The target is a MIB/HERC2 domain-containing protein from Eumetazoa.

Target sequence: MAMNLLGTRVVRGQDWEWGNQDGGEGFVGTVAQVGKDKKSPATAQLVYVQWDCGRKHDYRAGKQGKHDLRVFCLTNGGE

Starting nanobody, numbered sequentially along the chain: QVQLVESGGGSVQPGESLRLSCQASGRTFSEISMAWYRQAPGKQRELVARISRAGFIEYGDSAWGRFTISRDNTRNTVYLQMTSLNVEDTAVYYCNGELLLKYSDEGVITYWGRGTQVTVSS

Modelled complex:
Amino acid sequence: MAMNLLGTRVVRGQDWEWGNQDGGEGFVGTVAQVGKDKKSPATAQLVYVQWDCGRKHDYRAGKQGKHDLRVFCLTNGGE
Amino acid sequence: QVQLVESGGGSVQPGESLRLSCQASGRTFSEISMAWYRQAPGKQRELVARISRAGFIEYGDSAWGRFTISRDNTRNTVYLQMTSLNVEDTAVYYCNGELLLKYSDEGVITYWGRGTQVTVSS
């Protein structure tokens, strides 16, 4: 499991509201920057995502219980 | 509707500094990702710096650690602080904004300013 969001491959998550910015459901992007939380630790992270389709925008990664993104994780049966 | 107006351009000598400002009209500034682009004569427009609505910063190759972008959402303004200017920084500098629309497949509204001239000459 990736514990460092930077460089993490992501797909749209459960709270996604942004149409096909990502290129469509199941399309992948990469976390290019992770926001520094200068506020309470309860404030969810914001991340800046580079989508494989070419677009870049920032998204909620748990902010106020909202998840725009999910980690893209391919598991090879216990390898 | 958002209008972007640049200011702060002018003529300077190599090694000097300039600060560009871009003021946005309207009430959605805090939701707009802002950028500076430049276009030198005979060259294509290139990214200088981008600052997202959440404050994530990206610099183009031309900035080379000499330029700093920042934003002030209370004044609806984005800045480009330019230091150690050289002749190759001579260009028209353009303010750019991108507003993401929810529930839209292609939903981005793009805004451009008119540009401000920066001239660096000895």

Every structure and outcome here is a computed prediction, and none comes from an experiment.

## Round 1: position 56

With p.Phe56Leu, predicted affinity falls relative to the starting design, which remains the reference. The binder's Phe56, in CDR2, lies against target Gln33, Val34, Gly35, Leu46, Val47, Tyr48 and Asp58. The leucine variant has no reliable pose. Leucine is also hydrophobic, so this patch probably needs the breadth of a flat aromatic ring as well.

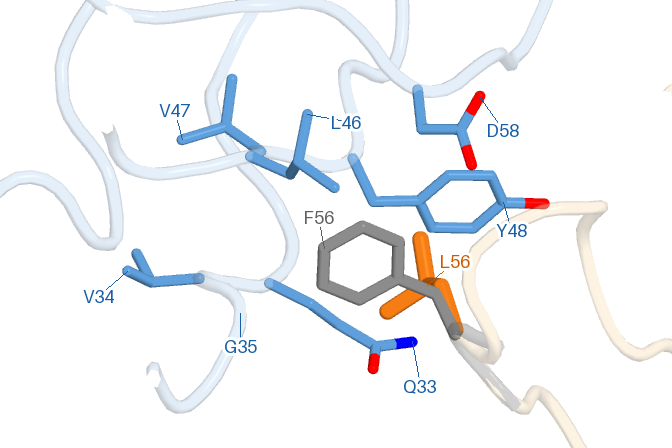
The p.Phe56Leu variant is laid onto the earlier pose near target Val34, Leu46 and Tyr48, with the old side chain gray, the new one orange and target residues blue. Throughout, dashed lines are the polar contacts of just the one model drawn; the text follows the consensus of the predictions, so the two can differ.

## Round 2: position 33

The edit p.Ser33Gln is predicted to boost binding and enters the reference. In CDR1, Ser33 only grazes target His57, whereas the longer glutamine hydrogen-bonds to the backbone of target Lys56. That extra reach may steady neighboring CDR2: binder Ser52 now packs against target Asp58, Arg53 bonds to Asp58 through its own backbone, and Glu58 gains a hydrogen bond to target Tyr48.

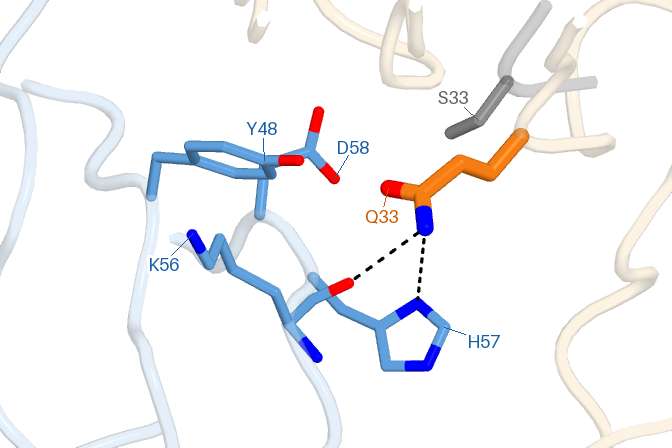
The p.Ser33Gln edit is shown with target Tyr48, Lys56, His57 and Asp58.

## Round 3: positions 56 and 105

The pair p.Phe56Lys + p.Asp105Ser scores far below the reference and is dropped. Before the change, binder Phe56 covers its broad patch, while Asp105 in CDR3 hardly meets target Asn20. Afterward, the complex cannot be placed with confidence. A flexible, charged lysine seems a poor substitute for the ring, in line with round 1, but the serine's share is unknown.

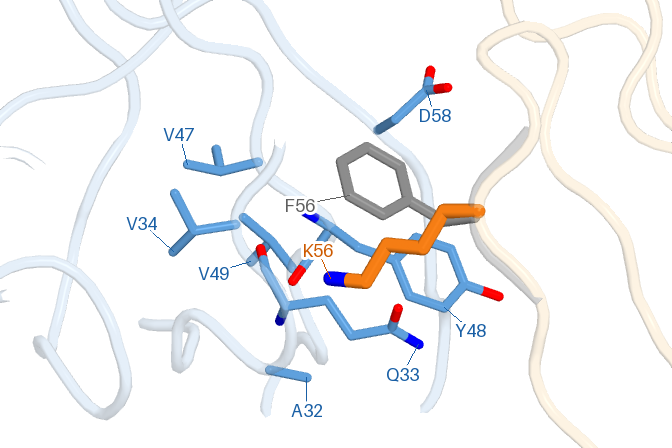
The p.Phe56Lys edit is laid onto the earlier pose near target Gln33, Val34, Val47, Tyr48 and Asp58.

## Round 4: positions 50 and 103

Predicted affinity rises with p.Arg50Leu + p.Tyr103Asn, and both edits are carried forward. In CDR2, leucine packs against target Tyr48, which arginine only brushed. It also removes a positive charge that lay near target Lys56 in the starting design. In CDR3, Asn103 keeps the tyrosine's backbone-to-backbone hydrogen bond with target Glu17.

Elsewhere, binder Glu98 gains a hydrogen bond to target His57, Arg53 loses its backbone-mediated bonds with target Asp58, and Lys102 loses its salt bridge to Glu17. Better nonpolar packing is a plausible explanation, though neither edit is tested alone.

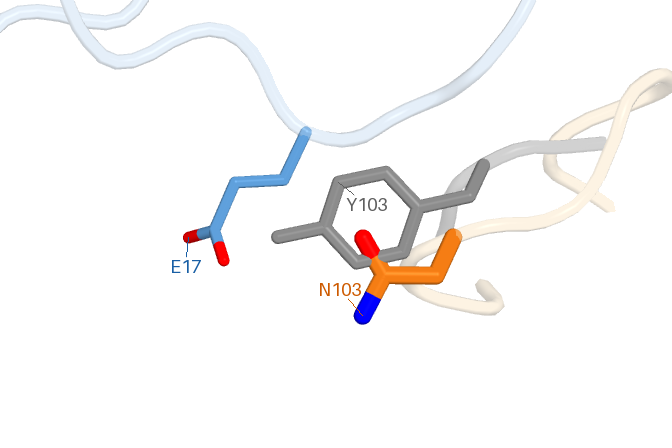
The p.Tyr103Asn edit is shown beside target Glu17.

## Round 5: position 50

By the score, p.Leu50Phe is far inferior, so leucine stays. The reference's Leu50 rests against target Tyr48, but phenylalanine leaves no trustworthy pose. Although aromatic rings can stack favorably, the space beside Tyr48 may be too tight for a second rigid ring.

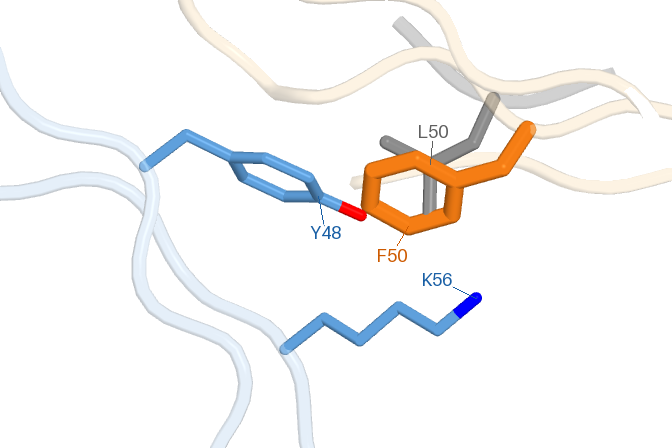
The p.Leu50Phe edit is shown with target Tyr48 and Lys56.

## Round 6: position 52

The edit p.Ser52Arg is predicted to diminish binding sharply and is set aside. Ser52 in CDR2 tucks against target Tyr48 and Asp58 and hydrogen-bonds to the latter. Arginine could in principle form a salt bridge with that aspartate, yet no dependable pose emerges. A site that fits serine closely probably lacks room for so long a side chain.

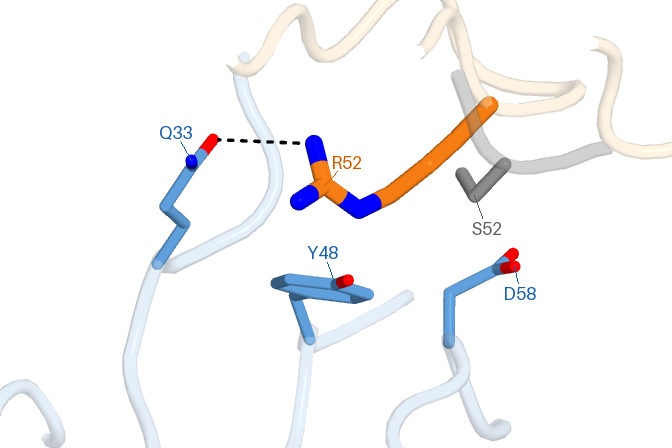
The p.Ser52Arg edit is shown with target Gln33, Tyr48 and Asp58.

## Round 7: position 50

With p.Leu50Pro, the design scores below the reference, which keeps its leucine. Proline makes only glancing contact with target Tyr48. Binder Glu58 also loses its hydrogen bond to Tyr48, and Glu98 stops packing on target His57, although Arg53 recovers its backbone-mediated bonds with target Asp58. Proline likely reaches too little of the tyrosine and may strain the binder's backbone, while phenylalanine seems too bulky.

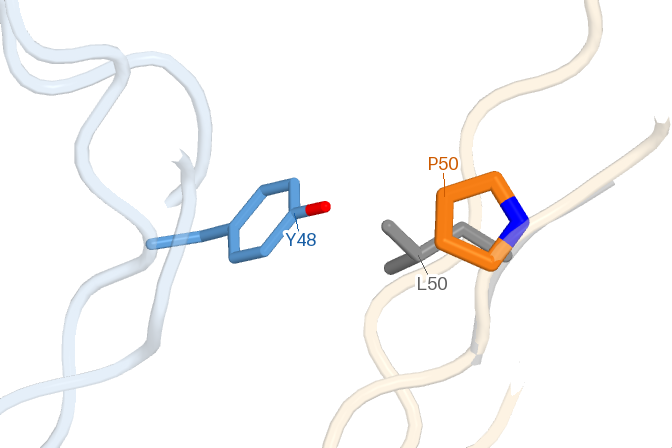
The p.Leu50Pro edit is shown beside target Tyr48.

## Round 8: positions 52 and 104

Predicted affinity falls steeply for p.Ser52Arg + p.Ser104Thr, and neither edit is kept. In the reference, Ser52 fits against target Tyr48 and Asp58, while Ser104 in CDR3 skims target Trp18 and Gly19. The variant's pose is too uncertain to read. Arginine alone does similar harm in round 6, so the threonine offers no evident rescue.

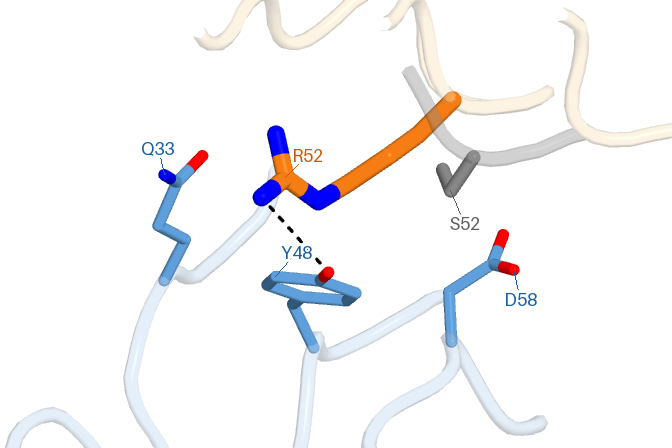
The p.Ser52Arg edit from this pair is shown with target Gln33, Tyr48 and Asp58.

## Round 9: positions 33 and 107

The combination p.Gln33Trp + p.Gly107Asn scores far below the reference and is discarded. Binder Gln33 normally bonds to the backbone of target Lys56, and Gly107 in CDR3 bonds through its backbone to target Gln21. The edited design has no convincing pose. Tryptophan may crowd the site, or the loop may need glycine's backbone freedom, and this pair cannot separate the two.

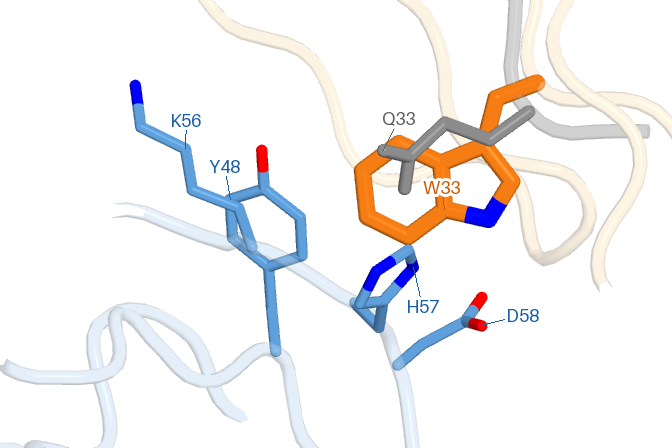
The p.Gln33Trp edit is shown with target Tyr48, Lys56, His57 and Asp58.

## Round 10: position 100

For p.Leu100Met, predicted affinity rises markedly, making this variant the reference. Leu100 in CDR3 packs against target Trp18 and His57, and methionine keeps both contacts while also reaching target Gln21. Binder Phe56 additionally meets target Thr43. Methionine is longer, unbranched and more flexible, and its sulfur interacts well with aromatic rings, so it probably fits this surface more closely.

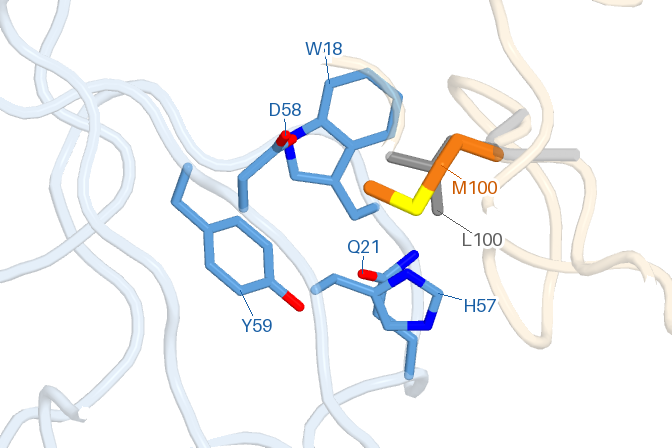
The p.Leu100Met edit is shown with target Trp18, Gln21, His57, Asp58 and Tyr59.

## Round 11: position 52

The p.Ser52Lys variant is far inferior by the score, and serine is retained. Where binder Ser52 nestles against target Tyr48 and bonds to Asp58, lysine yields no credible pose. Both long, positive residues tried here fare poorly, which suggests that a small size matters more than a charge complementary to Asp58.

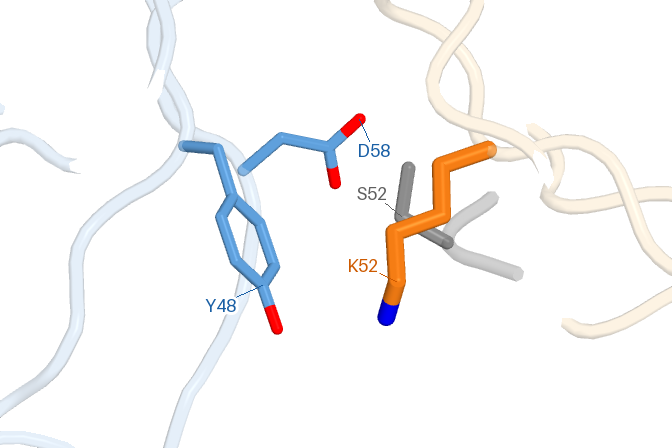
The p.Ser52Lys edit is shown with target Tyr48 and Asp58.

## Round 12: positions 58 and 105

Together, p.Glu58Gln + p.Asp105Pro are predicted to diminish binding, leaving the reference unchanged. In CDR2, Gln58 keeps the hydrogen bond to target Tyr48 and the packing on target Lys56, and adds packing on Tyr48. Being neutral, it loses the salt bridge to Lys56. Binder Pro105 preserves the backbone bond to target Asn20. The missing charge pair is a likely cause, though proline could also constrain CDR3 unfavorably.

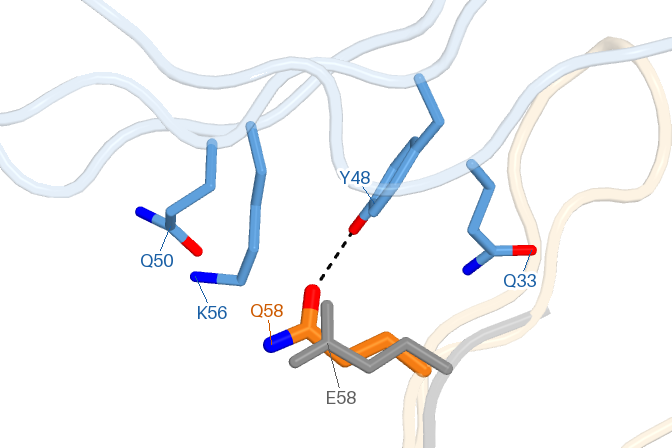
The p.Glu58Gln edit is shown with target Gln33, Tyr48, Gln50 and Lys56.

## Round 13: position 108

The edit p.Val108Glu scores below the reference and is not adopted. Val108 in CDR3 lightly touches target Gln21, Arg55 and His57. Glutamate forms a salt bridge with Arg55 and a hydrogen bond to His57, while binder Met100 gains packing on target Tyr59. These added contacts do not explain the decline. One possibility is that stripping water from the carboxylate costs more than its new bonds repay.

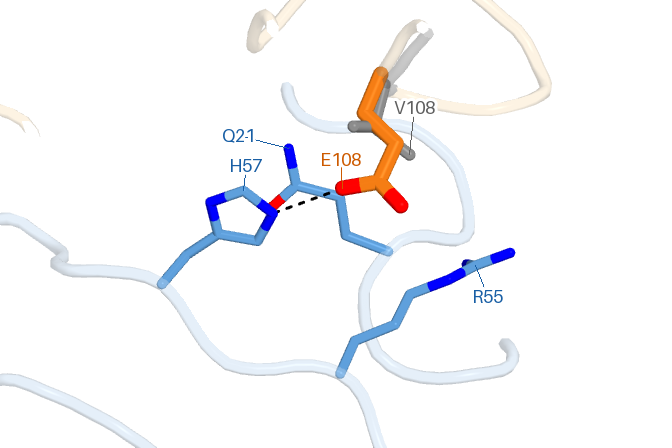
The p.Val108Glu edit is shown with target Gln21, Arg55 and His57.

## Round 14: positions 57 and 104

Predicted affinity falls with p.Ile57Thr + p.Ser104Thr, so both are left behind. In CDR2, Thr57 makes the same backbone hydrogen bond to target Gln33 as isoleucine does. Binder Thr104, like serine, scarcely reaches target Gly19. The unchanged contacts give no reason for the drop and do not show which edit is responsible.

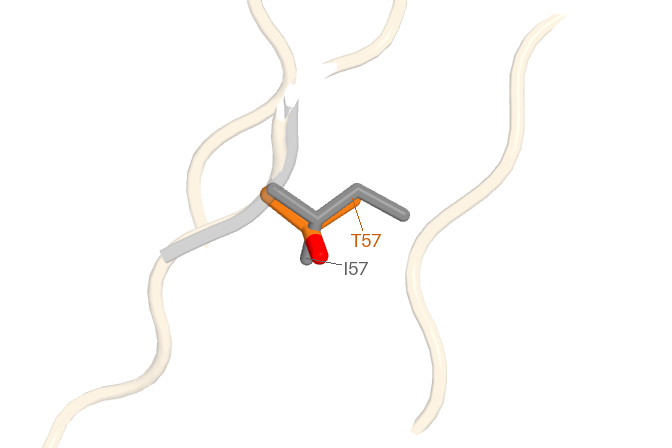
The p.Ile57Thr edit is shown with no target residue close enough to be drawn.

## Round 15: positions 109 and 110

With p.Ile109Ala + p.Thr110Asp, predicted affinity is essentially level, and the reference stands. Neither original CDR3 residue has a stable target contact, nor does the new Ala109. Asp110 forms a salt bridge with target Arg55, but binder Glu106 loses its own bridge to that residue. The arginine appears simply to exchange partners, which could explain the lack of gain.

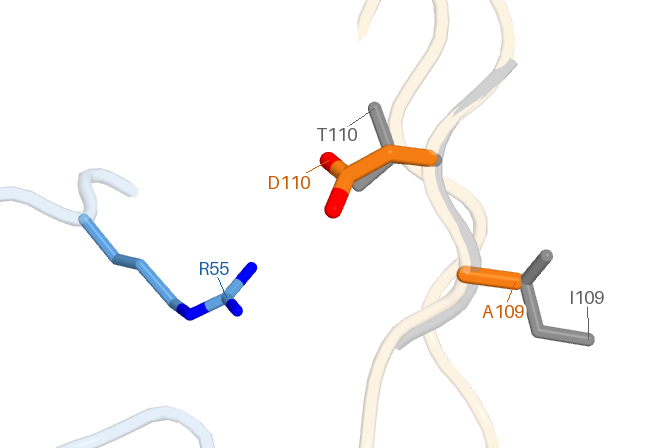
The edits p.Ile109Ala + p.Thr110Asp are shown with target Arg55.

## Round 16: position 103

By the score, p.Asn103Asp is inferior, so asparagine remains. Binder Asp103 keeps the backbone-to-backbone bond with target Glu17, and Arg53 regains a backbone bond to target Asp58. Aspartate and asparagine are similar in shape, which points to charge as the problem: the new carboxylate may repel Glu17.

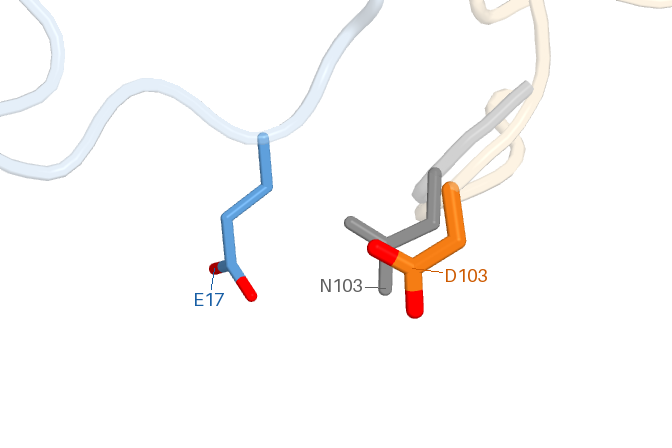
The p.Asn103Asp edit is shown beside target Glu17.

## The final design and what the target wants

The best design overall is the reference from round 10, carrying p.Ser33Gln + p.Arg50Leu + p.Leu100Met + p.Tyr103Asn. It scores far above the starting nanobody, and its interface is predicted with confidence.

Final sequence: QVQLVESGGGSVQPGESLRLSCQASGRTFSEIQMAWYRQAPGKQRELVALISRAGFIEYGDSAWGRFTISRDNTRNTVYLQMTSLNVEDTAVYYCNGELMLKNSDEGVITYWGRGTQVTVSS

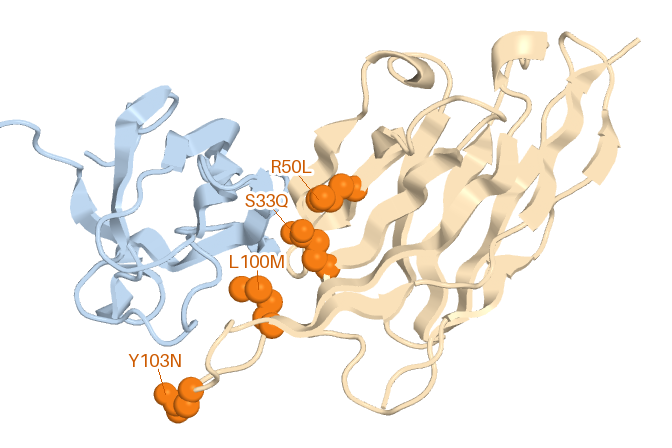
The whole final complex is shown with the target pale blue, the binder pale orange and the side chains that differ from the start as orange spheres.

Against the target's strands, the predictions favor close shape matching. Binder position 56 wants a broad aromatic ring over the patch around target Val34, Leu46 and Tyr48. Position 50 suits a medium aliphatic residue such as leucine against Tyr48, and position 52 a small serine that bonds to target Asp58. Polar contacts surround this packing: binder Gln33 reaches the backbone of target Lys56, Arg53 pairs with Asp58, and Glu58 pairs with Lys56, a charge probably worth keeping.

In CDR3, the predictions favor flexible methionine at position 100 against target Trp18, Gln21 and His57, with binder Glu98 also bonding to His57. Binder residues 103 and 105 to 107 hold the target loop at Glu17, Asn20 and Gln21 through backbone hydrogen bonds, and position 103 does better with neutral asparagine than with aspartate.

The predictions argue against replacing the binder's Phe56 with leucine, putting phenylalanine or proline at position 50, or placing long basic residues at 52. Extra acidic residues near target Arg55, already paired with binder Glu106, bring no predicted benefit even when they form a salt bridge.